Designing a minibinder against Cas2 from Thermovibrio ammonificans

The target was Cas2, a CRISPR-associated endoribonuclease from Thermovibrio ammonificans. The site lay mainly across its β-strands and the neighbouring loops, with a mixture of polar and hydrophobic side chains.

The target sequence was: MMYLITYDISNDKTRTKVADILEKFGKRVQFSCFEVECTEKELSELFKRIDKLINKQTDHVIAYPLTKNSLKGETAICGKREEKTPPM

The starting binder, a 90-residue miniprotein, was: GVKIHKVAFNKSGDRSQMVIFYEADGEDYTLVLRYNPSYSSPEYKRDLRRDVLFVEANPELREAVKRYSSRLYRRLMEIVRKAKKLLGLQ

Modelled complex:
Amino acid sequence: MMYLITYDISNDKTRTKVADILEKFGKRVQFSCFEVECTEKELSELFKRIDKLINKQTDHVIAYPLTKNSLKGETAICGKREEKTPPM
Amino acid sequence: GVKIHKVAFNKSGDRSQMVIFYEADGEDYTLVLRYNPSYSSPEYKRDLRRDVLFVEANPELREAVKRYSSRLYRRLMEIVRKAKKLLGLQ
């Protein structure tokens, strides 16, 4: 499944470490934002690694499924996703 | 037209992030707006400028967000205002 992973990490060294991990799994699409194709199990393992690095009181890392599934305003969006940002 | 599928908003102190999942002309798009005044990298500012200008140039998107939630629309416009100040755009 394709995921959009966004993060807001205060410490510069921690933010760089998280980016380095994510670059091995997917493609950066903007500052602190990656598209990653992986299984739910791989996503869980990835987030366990990231969780050990961040300050849970100030930082957050969020994965959004890129599937079109918005029946009740849930988080998932179903369908094809462009790998690029919207045209300017 | 623009159809909003979902808007996610997260705020922590001075930092805020909005992710807008939307459809335009049968295609799906994702817009990520992140305001963090402590970020100084040229890459961050370039991405933020692009996205802020896109929101300002897209009244149909702004109206779609407003119809979806007036509260999230106010948050979107707050991010845009703060981002413009950070970028030196007025």
């Amino acid at each position: 499944m394709m995921y959009l992973i966004t993060y807001d990490i205060s410490n510069d060294k921690t933010r760089t470490k998280v980016a380095d991990i994510l670059e091995k799994f997917g493609k950066r699409v903007q500052f602190s934002c990656f598209e990653v194709e992986c299984t739910e199990k791989e996503l869980s393992e990835l987030f366990k690694r990231i969780d050990k690095l961040i300050n849970k009181q100030t930082d957050h890392v969020i994965a959004y499924p890129l599937t079109k599934n918005s029946l009740k305003g849930e988080t998932a969006i179903c369908g094809k996703r462009e790998e690029k940002t919207p045209p300017m | 037209g623009v159809k909003i599928h979902k808007v996610a908003f997260n705020k922590s102190g001075d930092r805020s992030q909005m992710v807008i999942f939307y459809e335009a002309d049968g295609e799906d798009y994702t817009l990520v707006l992140r305001y963090n005044p402590s970020y100084s990298s040229p890459e961050y500012k370039r991405d933020l400028r692009r996205d802020v200008l896109f929101v300002e140039a897209n009244p149909e998107l702004r109206e779609a967000v407003k119809r979806y939630s007036s509260r999230l629309y106010r948050r979107l416009m707050e991010i845009v205002r703060k981002a413009k100040k950070l970028l030196g755009l007025q």

All structures and binding effects described here were computed, and none was measured. Each variant was made from the best design so far, called the baseline, and compared with it.

At the outset, the binder's first two strands lay against target Tyr64, while its second strand and a loop reached target Asp8. Its third strand and first helix met the target segment from Gln30 to Ser32.

Predicted binding strength for the Arg34→Leu variant was higher than for the starting design. On the binder's third strand, Arg34 had packed against target Ser32 and hydrogen-bonded to the backbone of Tyr7, Phe31 and Ser32. Leucine gave up those bonds and rested against target Asp8. Meanwhile, binder Phe21 gained packing with target Leu4, and the backbone of binder Val32 formed a hydrogen bond to target Gln30. Burying a long, charged side chain is costly even when it finds partners, and the compact leucine may have let the surfaces settle together. This variant became the baseline.

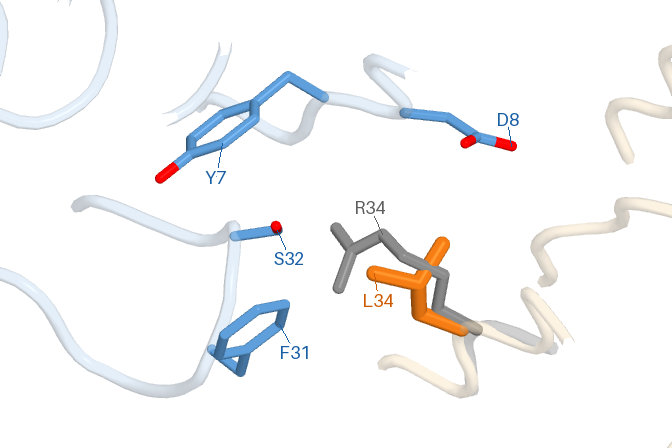
Binder Arg34→Leu beside target Tyr7, Asp8, Phe31 and Ser32, with the old side chain in gray, the new one in orange and target residues in blue. The close-ups each come from a single predicted structure, whose polar contacts are dashed; only those that persist from model to model count as bonds in the text.

Bearing the Arg15→Gln substitution, the binder was predicted to bind less strongly. From the binder's second strand, Arg15 had made a salt bridge with target Asp8 and a hydrogen bond to the backbone of target Thr58. Glutamine still packed against Asp8 but made neither polar interaction, presumably because it is neutral and shorter. Arginine stayed.

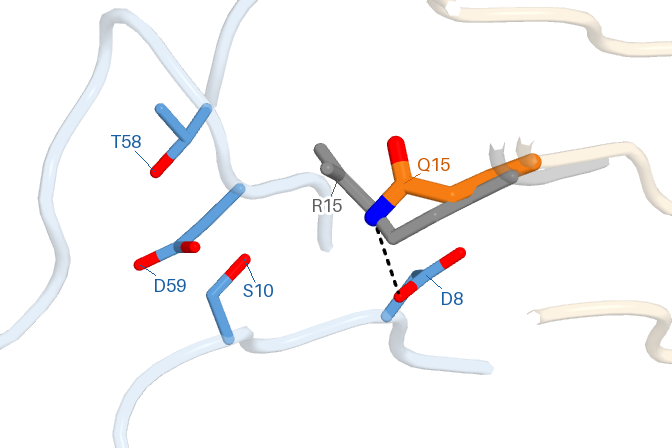
Binder Arg15→Gln with target Asp8, Ser10, Thr58 and Asp59.

Taken as a pair, Tyr44→Gln + Asp47→Pro gave a binder expected to bind far less tightly than the baseline. Both positions lay in the binder's first helix, where Tyr44 had packed against target Phe31, and Asp47 had leaned on target Gln30 and hydrogen-bonded to the Phe31 backbone. The variant could not be placed reliably on the target, so its contacts could not be read. Losing an aromatic ring and putting proline into a helix were both plausible causes, but their effects could not be separated.

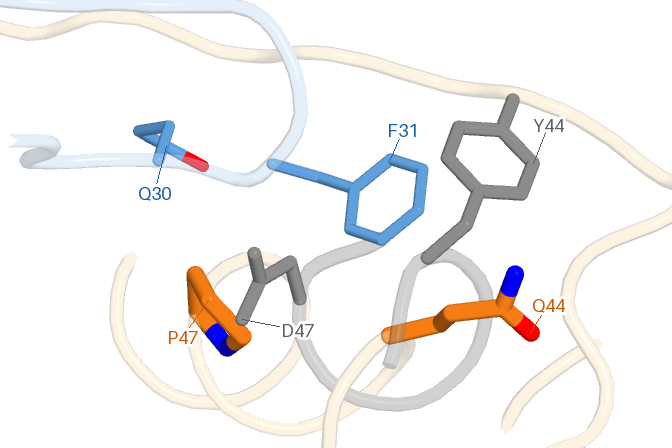
Binder Tyr44→Gln + Asp47→Pro with target Gln30 and Phe31.

In comparison to the baseline, the binder carrying Phe9→Asn showed essentially no change in predicted affinity. Phe9, on the binder's first strand, had packed against target Glu83 and hydrogen-bonded through its backbone to target Thr85. Asparagine held no persistent contact, and binder Lys11 and Arg75 also lost their links to Glu83. These contacts with the target's C-terminal tail apparently contributed little. The substitution was not kept.

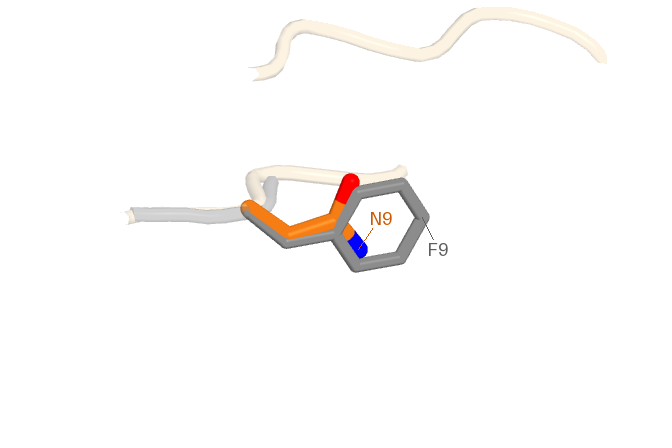
Binder Phe9→Asn, with no target residue near enough to be drawn.

Variant Val32→Ser behaved in the calculations as a weaker binder. This third-strand position kept its backbone hydrogen bond to target Gln30, but serine lost the packing that valine had made there. Binder Arg15 and Gln17 also stopped packing against target Asp8 and Thr6, respectively. Serine offers little nonpolar surface and favors strands less than valine does, which may have loosened this part of the interface. Valine was retained.

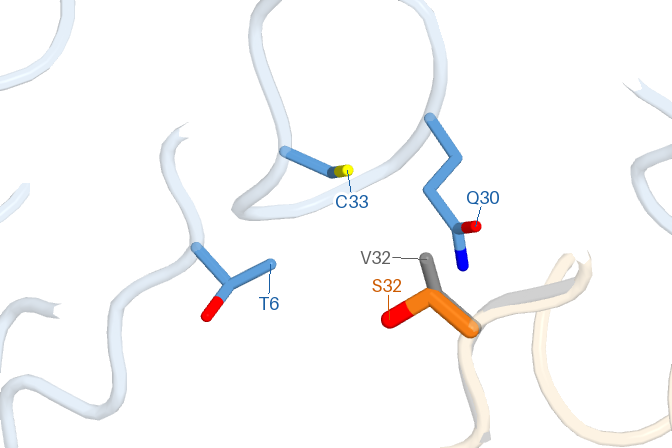
Binder Val32→Ser with target Thr6, Gln30 and Cys33.

Computed binding strength for the Asn10→Leu + Ser70→Pro variant exceeded that of the baseline. On the binder's first strand, Asn10 had hydrogen-bonded to target Tyr64 and Arg81 and packed against the latter, whereas leucine lay against target His60. Position 70, in the binder's third helix, had no lasting target contact as either serine or proline. Elsewhere, binder Arg50 gained a hydrogen bond to target Gln30, while binder Phe9 and Lys11 lost contacts with the target's tail and binder Gln17 lost its packing on target Thr6.

Leucine against a histidine ring offered a reasonable explanation, but proline could have acted through the binder's fold, and neither was tested alone. Both substitutions entered the baseline.

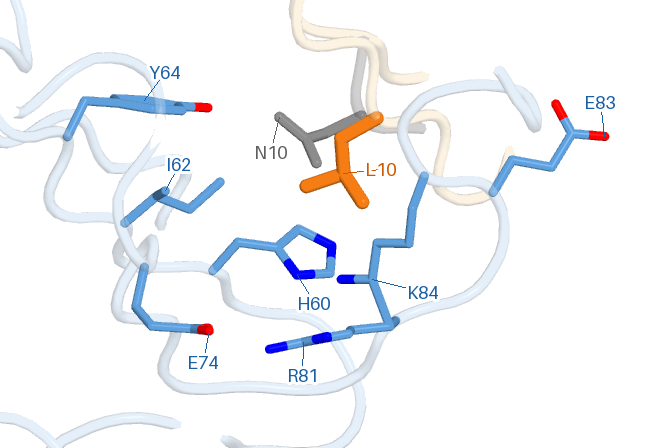
Binder Asn10→Leu with surrounding target residues, including His60, Ile62, Tyr64 and Arg81.

Bearing the Asp51→Asn substitution, the binder was predicted to hold the target more strongly. Asp51, in the binder's first helix, had only grazed target Gln30. Asparagine hydrogen-bonded to it, while the bond from binder Arg50 disappeared. An amide is about the size of a carboxylate but can donate as well as accept hydrogen bonds, and it costs less to remove from water, so it probably made a better partner for the neutral glutamine. Asn51 was carried forward.

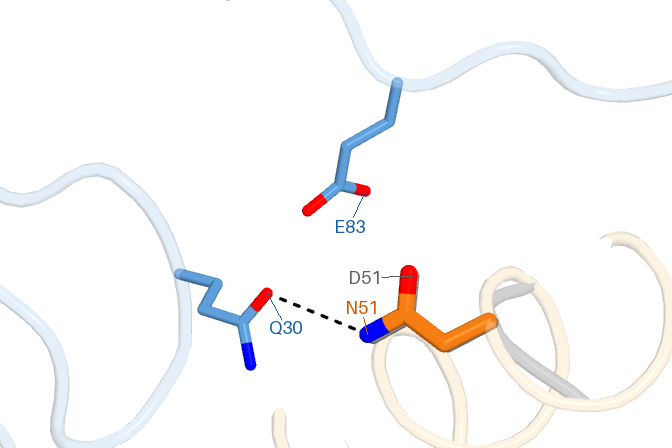
Binder Asp51→Asn with target Gln30 and Glu83.

Taken alone, Ser12→Pro may well have left binding as tight as in the baseline, according to the prediction. Ser12, on the binder's first strand, had both packed against and hydrogen-bonded to target His60. Proline kept only the packing, and the binder shifted on the target. The hydroxyl seemed dispensable, but the baseline stood.

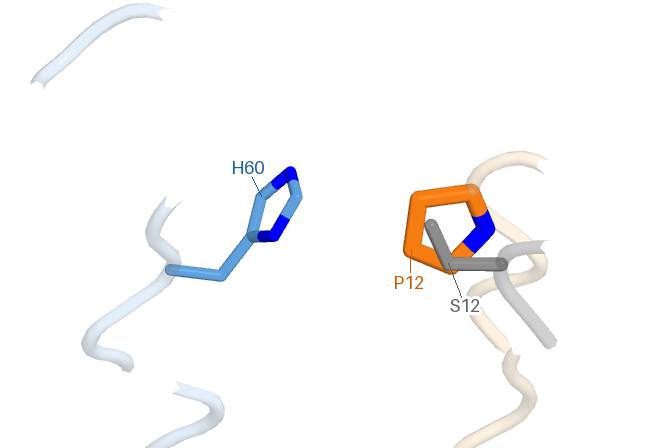
Binder Ser12→Pro with target His60.

In comparison to the baseline, the binder carrying Arg50→Thr showed a loss of predicted affinity. By then Arg50, in the binder's first helix, only brushed target Gln30, and threonine made no stable contact. So small a change in contacts did not explain the result. The lost charge or threonine's poorer fit to a helix may have mattered, and arginine was retained.

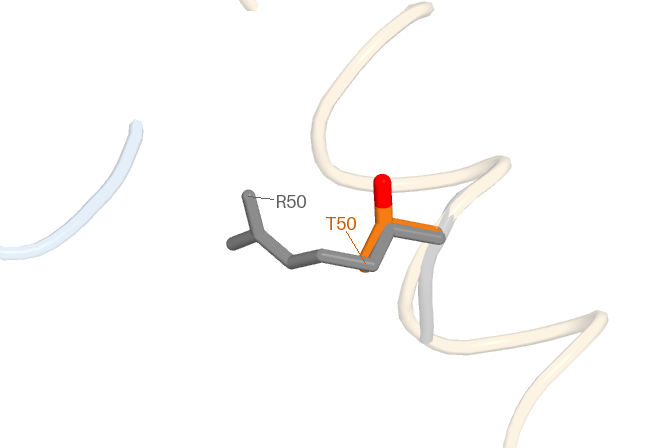
Binder Arg50→Thr, with no target residue within drawing range.

Variant Lys6→Tyr was modelled as a binder equivalent to the baseline. Lys6, on the binder's first strand, had made only glancing contact with target Tyr64. Tyrosine packed against target Leu71 and Gly73, but covering this stretch of loop brought no evident benefit, and it was not adopted.

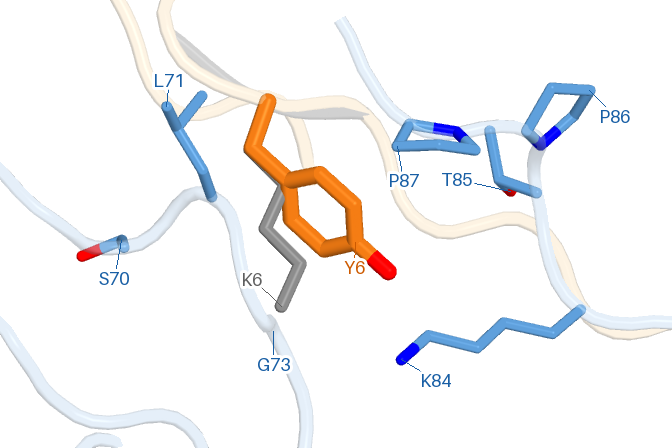
Binder Lys6→Tyr with nearby target residues, including Leu71, Gly73 and Pro86.

Binding strength for the Ala8→Glu + Arg50→Asp variant was computed to be lower than for the baseline. Glutamate on the binder's first strand still packed against target Tyr64, as alanine had, while aspartate in the helix lost arginine's faint contact with target Gln30. The binder also shifted position. A larger, charged side chain might have sat awkwardly against the tyrosine ring, but replacing Arg50 had already been unfavorable by itself, so Glu8 could not be singled out. Neither substitution was kept.

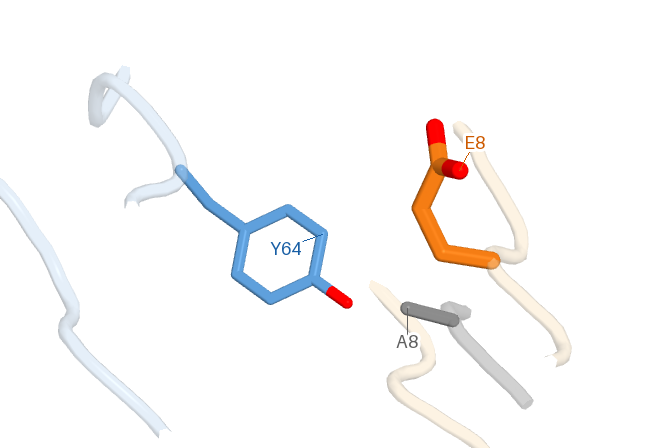
Binder Ala8→Glu with target Tyr64.

Bearing His5→Arg + Asp47→Glu, the binder was predicted to bind far less strongly. His5, on the binder's first strand, had scarcely reached target Leu71, and arginine found no regular partner. Glu47 still packed against target Gln30 but lacked aspartate's hydrogen bond to the target Phe31 backbone. Binder Asn51 also lost its bond to Gln30, although binder Ser41 gained packing on Phe31. One extra methylene may have upset a closely spaced polar network, though a contribution from Arg5 could not be excluded. The pair was set aside.

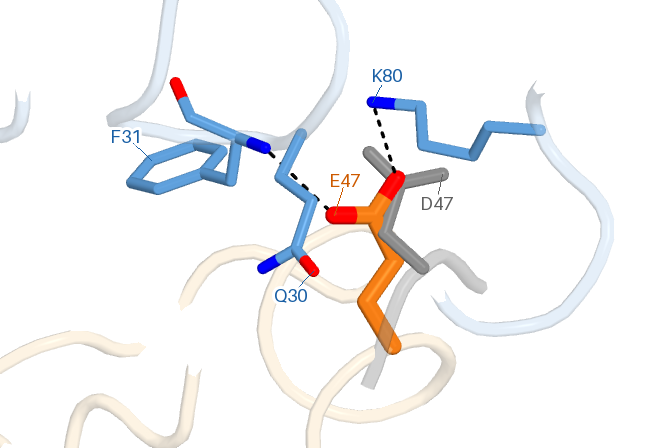
Binder Asp47→Glu with target Gln30, Phe31 and Lys80.

On its own, the Phe54→Leu variant was expected to bind about as tightly as the baseline. Phe54, in the binder's first helix, had packed against target Pro86, whereas the smaller leucine just skimmed target Pro87. Once again, contact with the target's tail appeared to matter little. Phenylalanine remained.

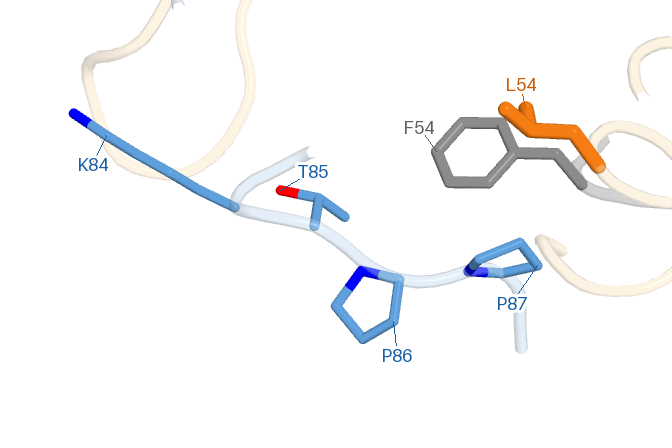
Binder Phe54→Leu with the target segment from Lys84 to Pro87.

Relative to the baseline, the binder carrying Ser12→Ala showed no appreciable change in computed affinity. Alanine gave up serine's hydrogen bond and packing with target His60, leaving only marginal contact with that residue and target Glu82. Together with the proline variant, this suggested that position 12 contributed little. Serine stayed in place.

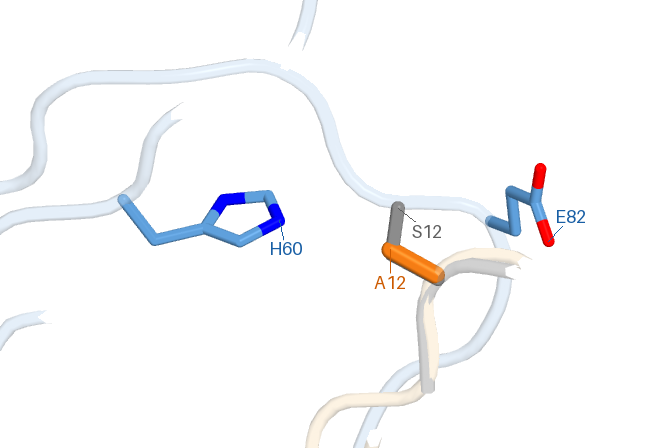
Binder Ser12→Ala with target His60 and Glu82.

Variant Tyr44→His emerged as a poorer binder in the predictions. Histidine packed against target Phe31 from the binder's first helix, just as tyrosine had, and binder Ser41 joined in, so the contacts alone did not account for the loss. The smaller, more polar imidazole was probably a less effective partner for the phenyl ring. Tyrosine was retained.

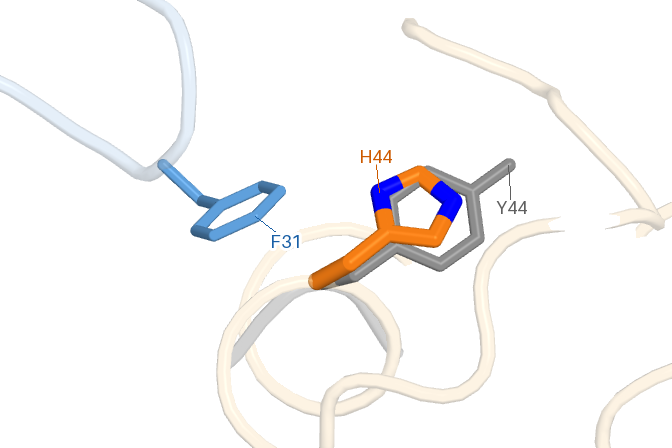
Binder Tyr44→His with target Phe31.

Predicted binding strength for the Gln17→Asn variant was level with the baseline. Gln17, on the binder's second strand, had hydrogen-bonded to target Thr6. The shorter asparagine lost that bond and only grazed target Asp8, and binder Ser12 stopped packing against target His60. The bond to Thr6 may have been worth little more than one to water. The baseline was unchanged.

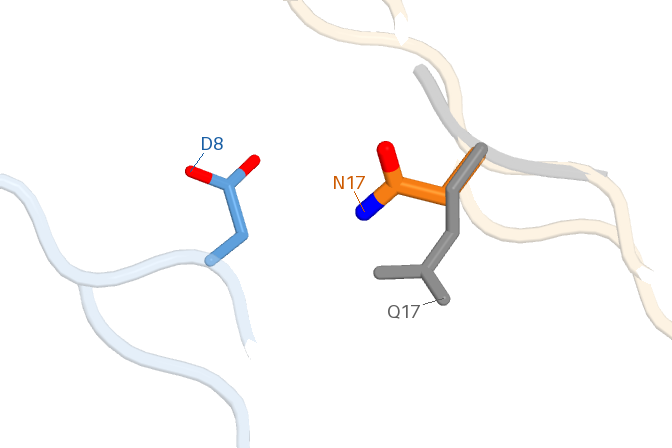
Binder Gln17→Asn with target Asp8.

Bearing Val32→Tyr + Ala57→Leu, the binder was expected to bind with much the same strength. Tyr32 preserved valine's backbone hydrogen bond and packing with target Gln30, and extended to target Thr6 and Cys33. Leu57, in the binder's first helix, reached target Met88, where alanine had made no steady contact. Binder Leu34 gained packing on target Phe31, while binder Ser12 lost its packing on target His60. Position 32 evidently had room for a ring, at least alongside Leu57, but the added contacts gave no net advantage and the pair was not kept.

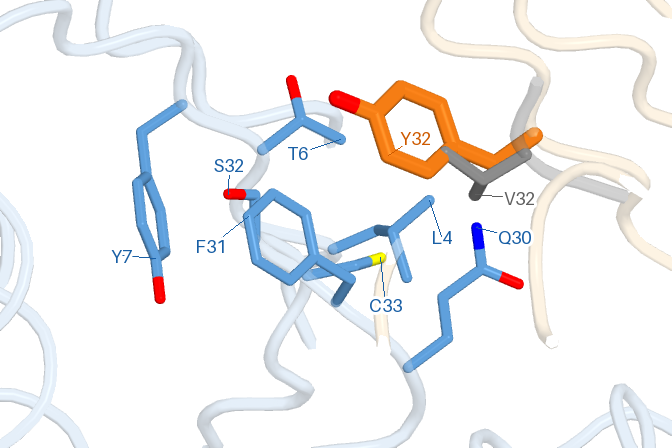
Binder Val32→Tyr with nearby target residues, including Thr6, Gln30, Phe31 and Cys33.

The best design overall therefore carried Asn10→Leu + Arg34→Leu + Asp51→Asn + Ser70→Pro. It was predicted to bind far better than the starting design, and its interface was modelled with confidence.

Its sequence was: GVKIHKVAFLKSGDRSQMVIFYEADGEDYTLVLLYNPSYSSPEYKRDLRRNVLFVEANPELREAVKRYSPRLYRRLMEIVRKAKKLLGLQ

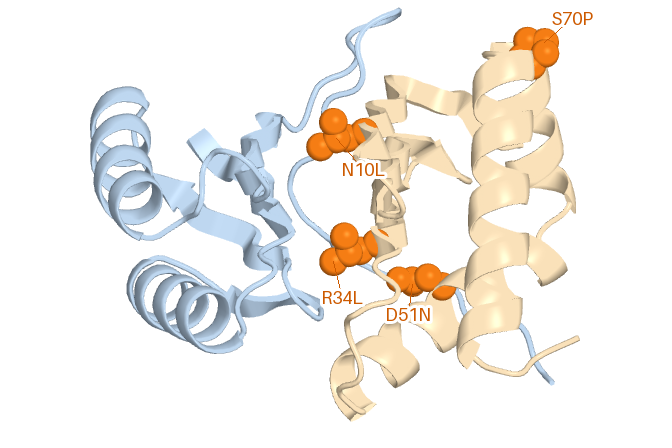
The final complex, with the target in pale blue, the binder in pale orange and the side chains that differ from the start as orange spheres.

Around target Asp8, the predictions favored arginine at binder position 15 to supply the salt bridge, and a compact hydrophobic residue such as leucine at 34. Binder Asn36 and Tyr39 also hydrogen-bonded to Asp8, though they were never varied. At target Gln30 and Phe31, the preference was for a large aromatic residue at binder position 44, a side chain able to pack at 32, and a neutral amide at 51. Arg50 was worth keeping, and so probably was the short Asp47, although it was only ever changed in pairs.

On the target's remaining strand surface, the favored design laid binder Ala8, Val19 and Phe21 against Tyr64, with Phe21 also reaching Leu4 and Leu66; the valine and phenylalanine went untested. Binder Leu10 against target His60 was favored in combination with Pro70. Positions 6, 9, 12, 17 and 54 tolerated the substitutions tried, and contacts with the target's tail seemed to offer little. The predictions argued against neutralizing position 15, burying arginine at 34, placing smaller polar residues at 32 or 44, and disturbing the helix face that met target Gln30 and Phe31.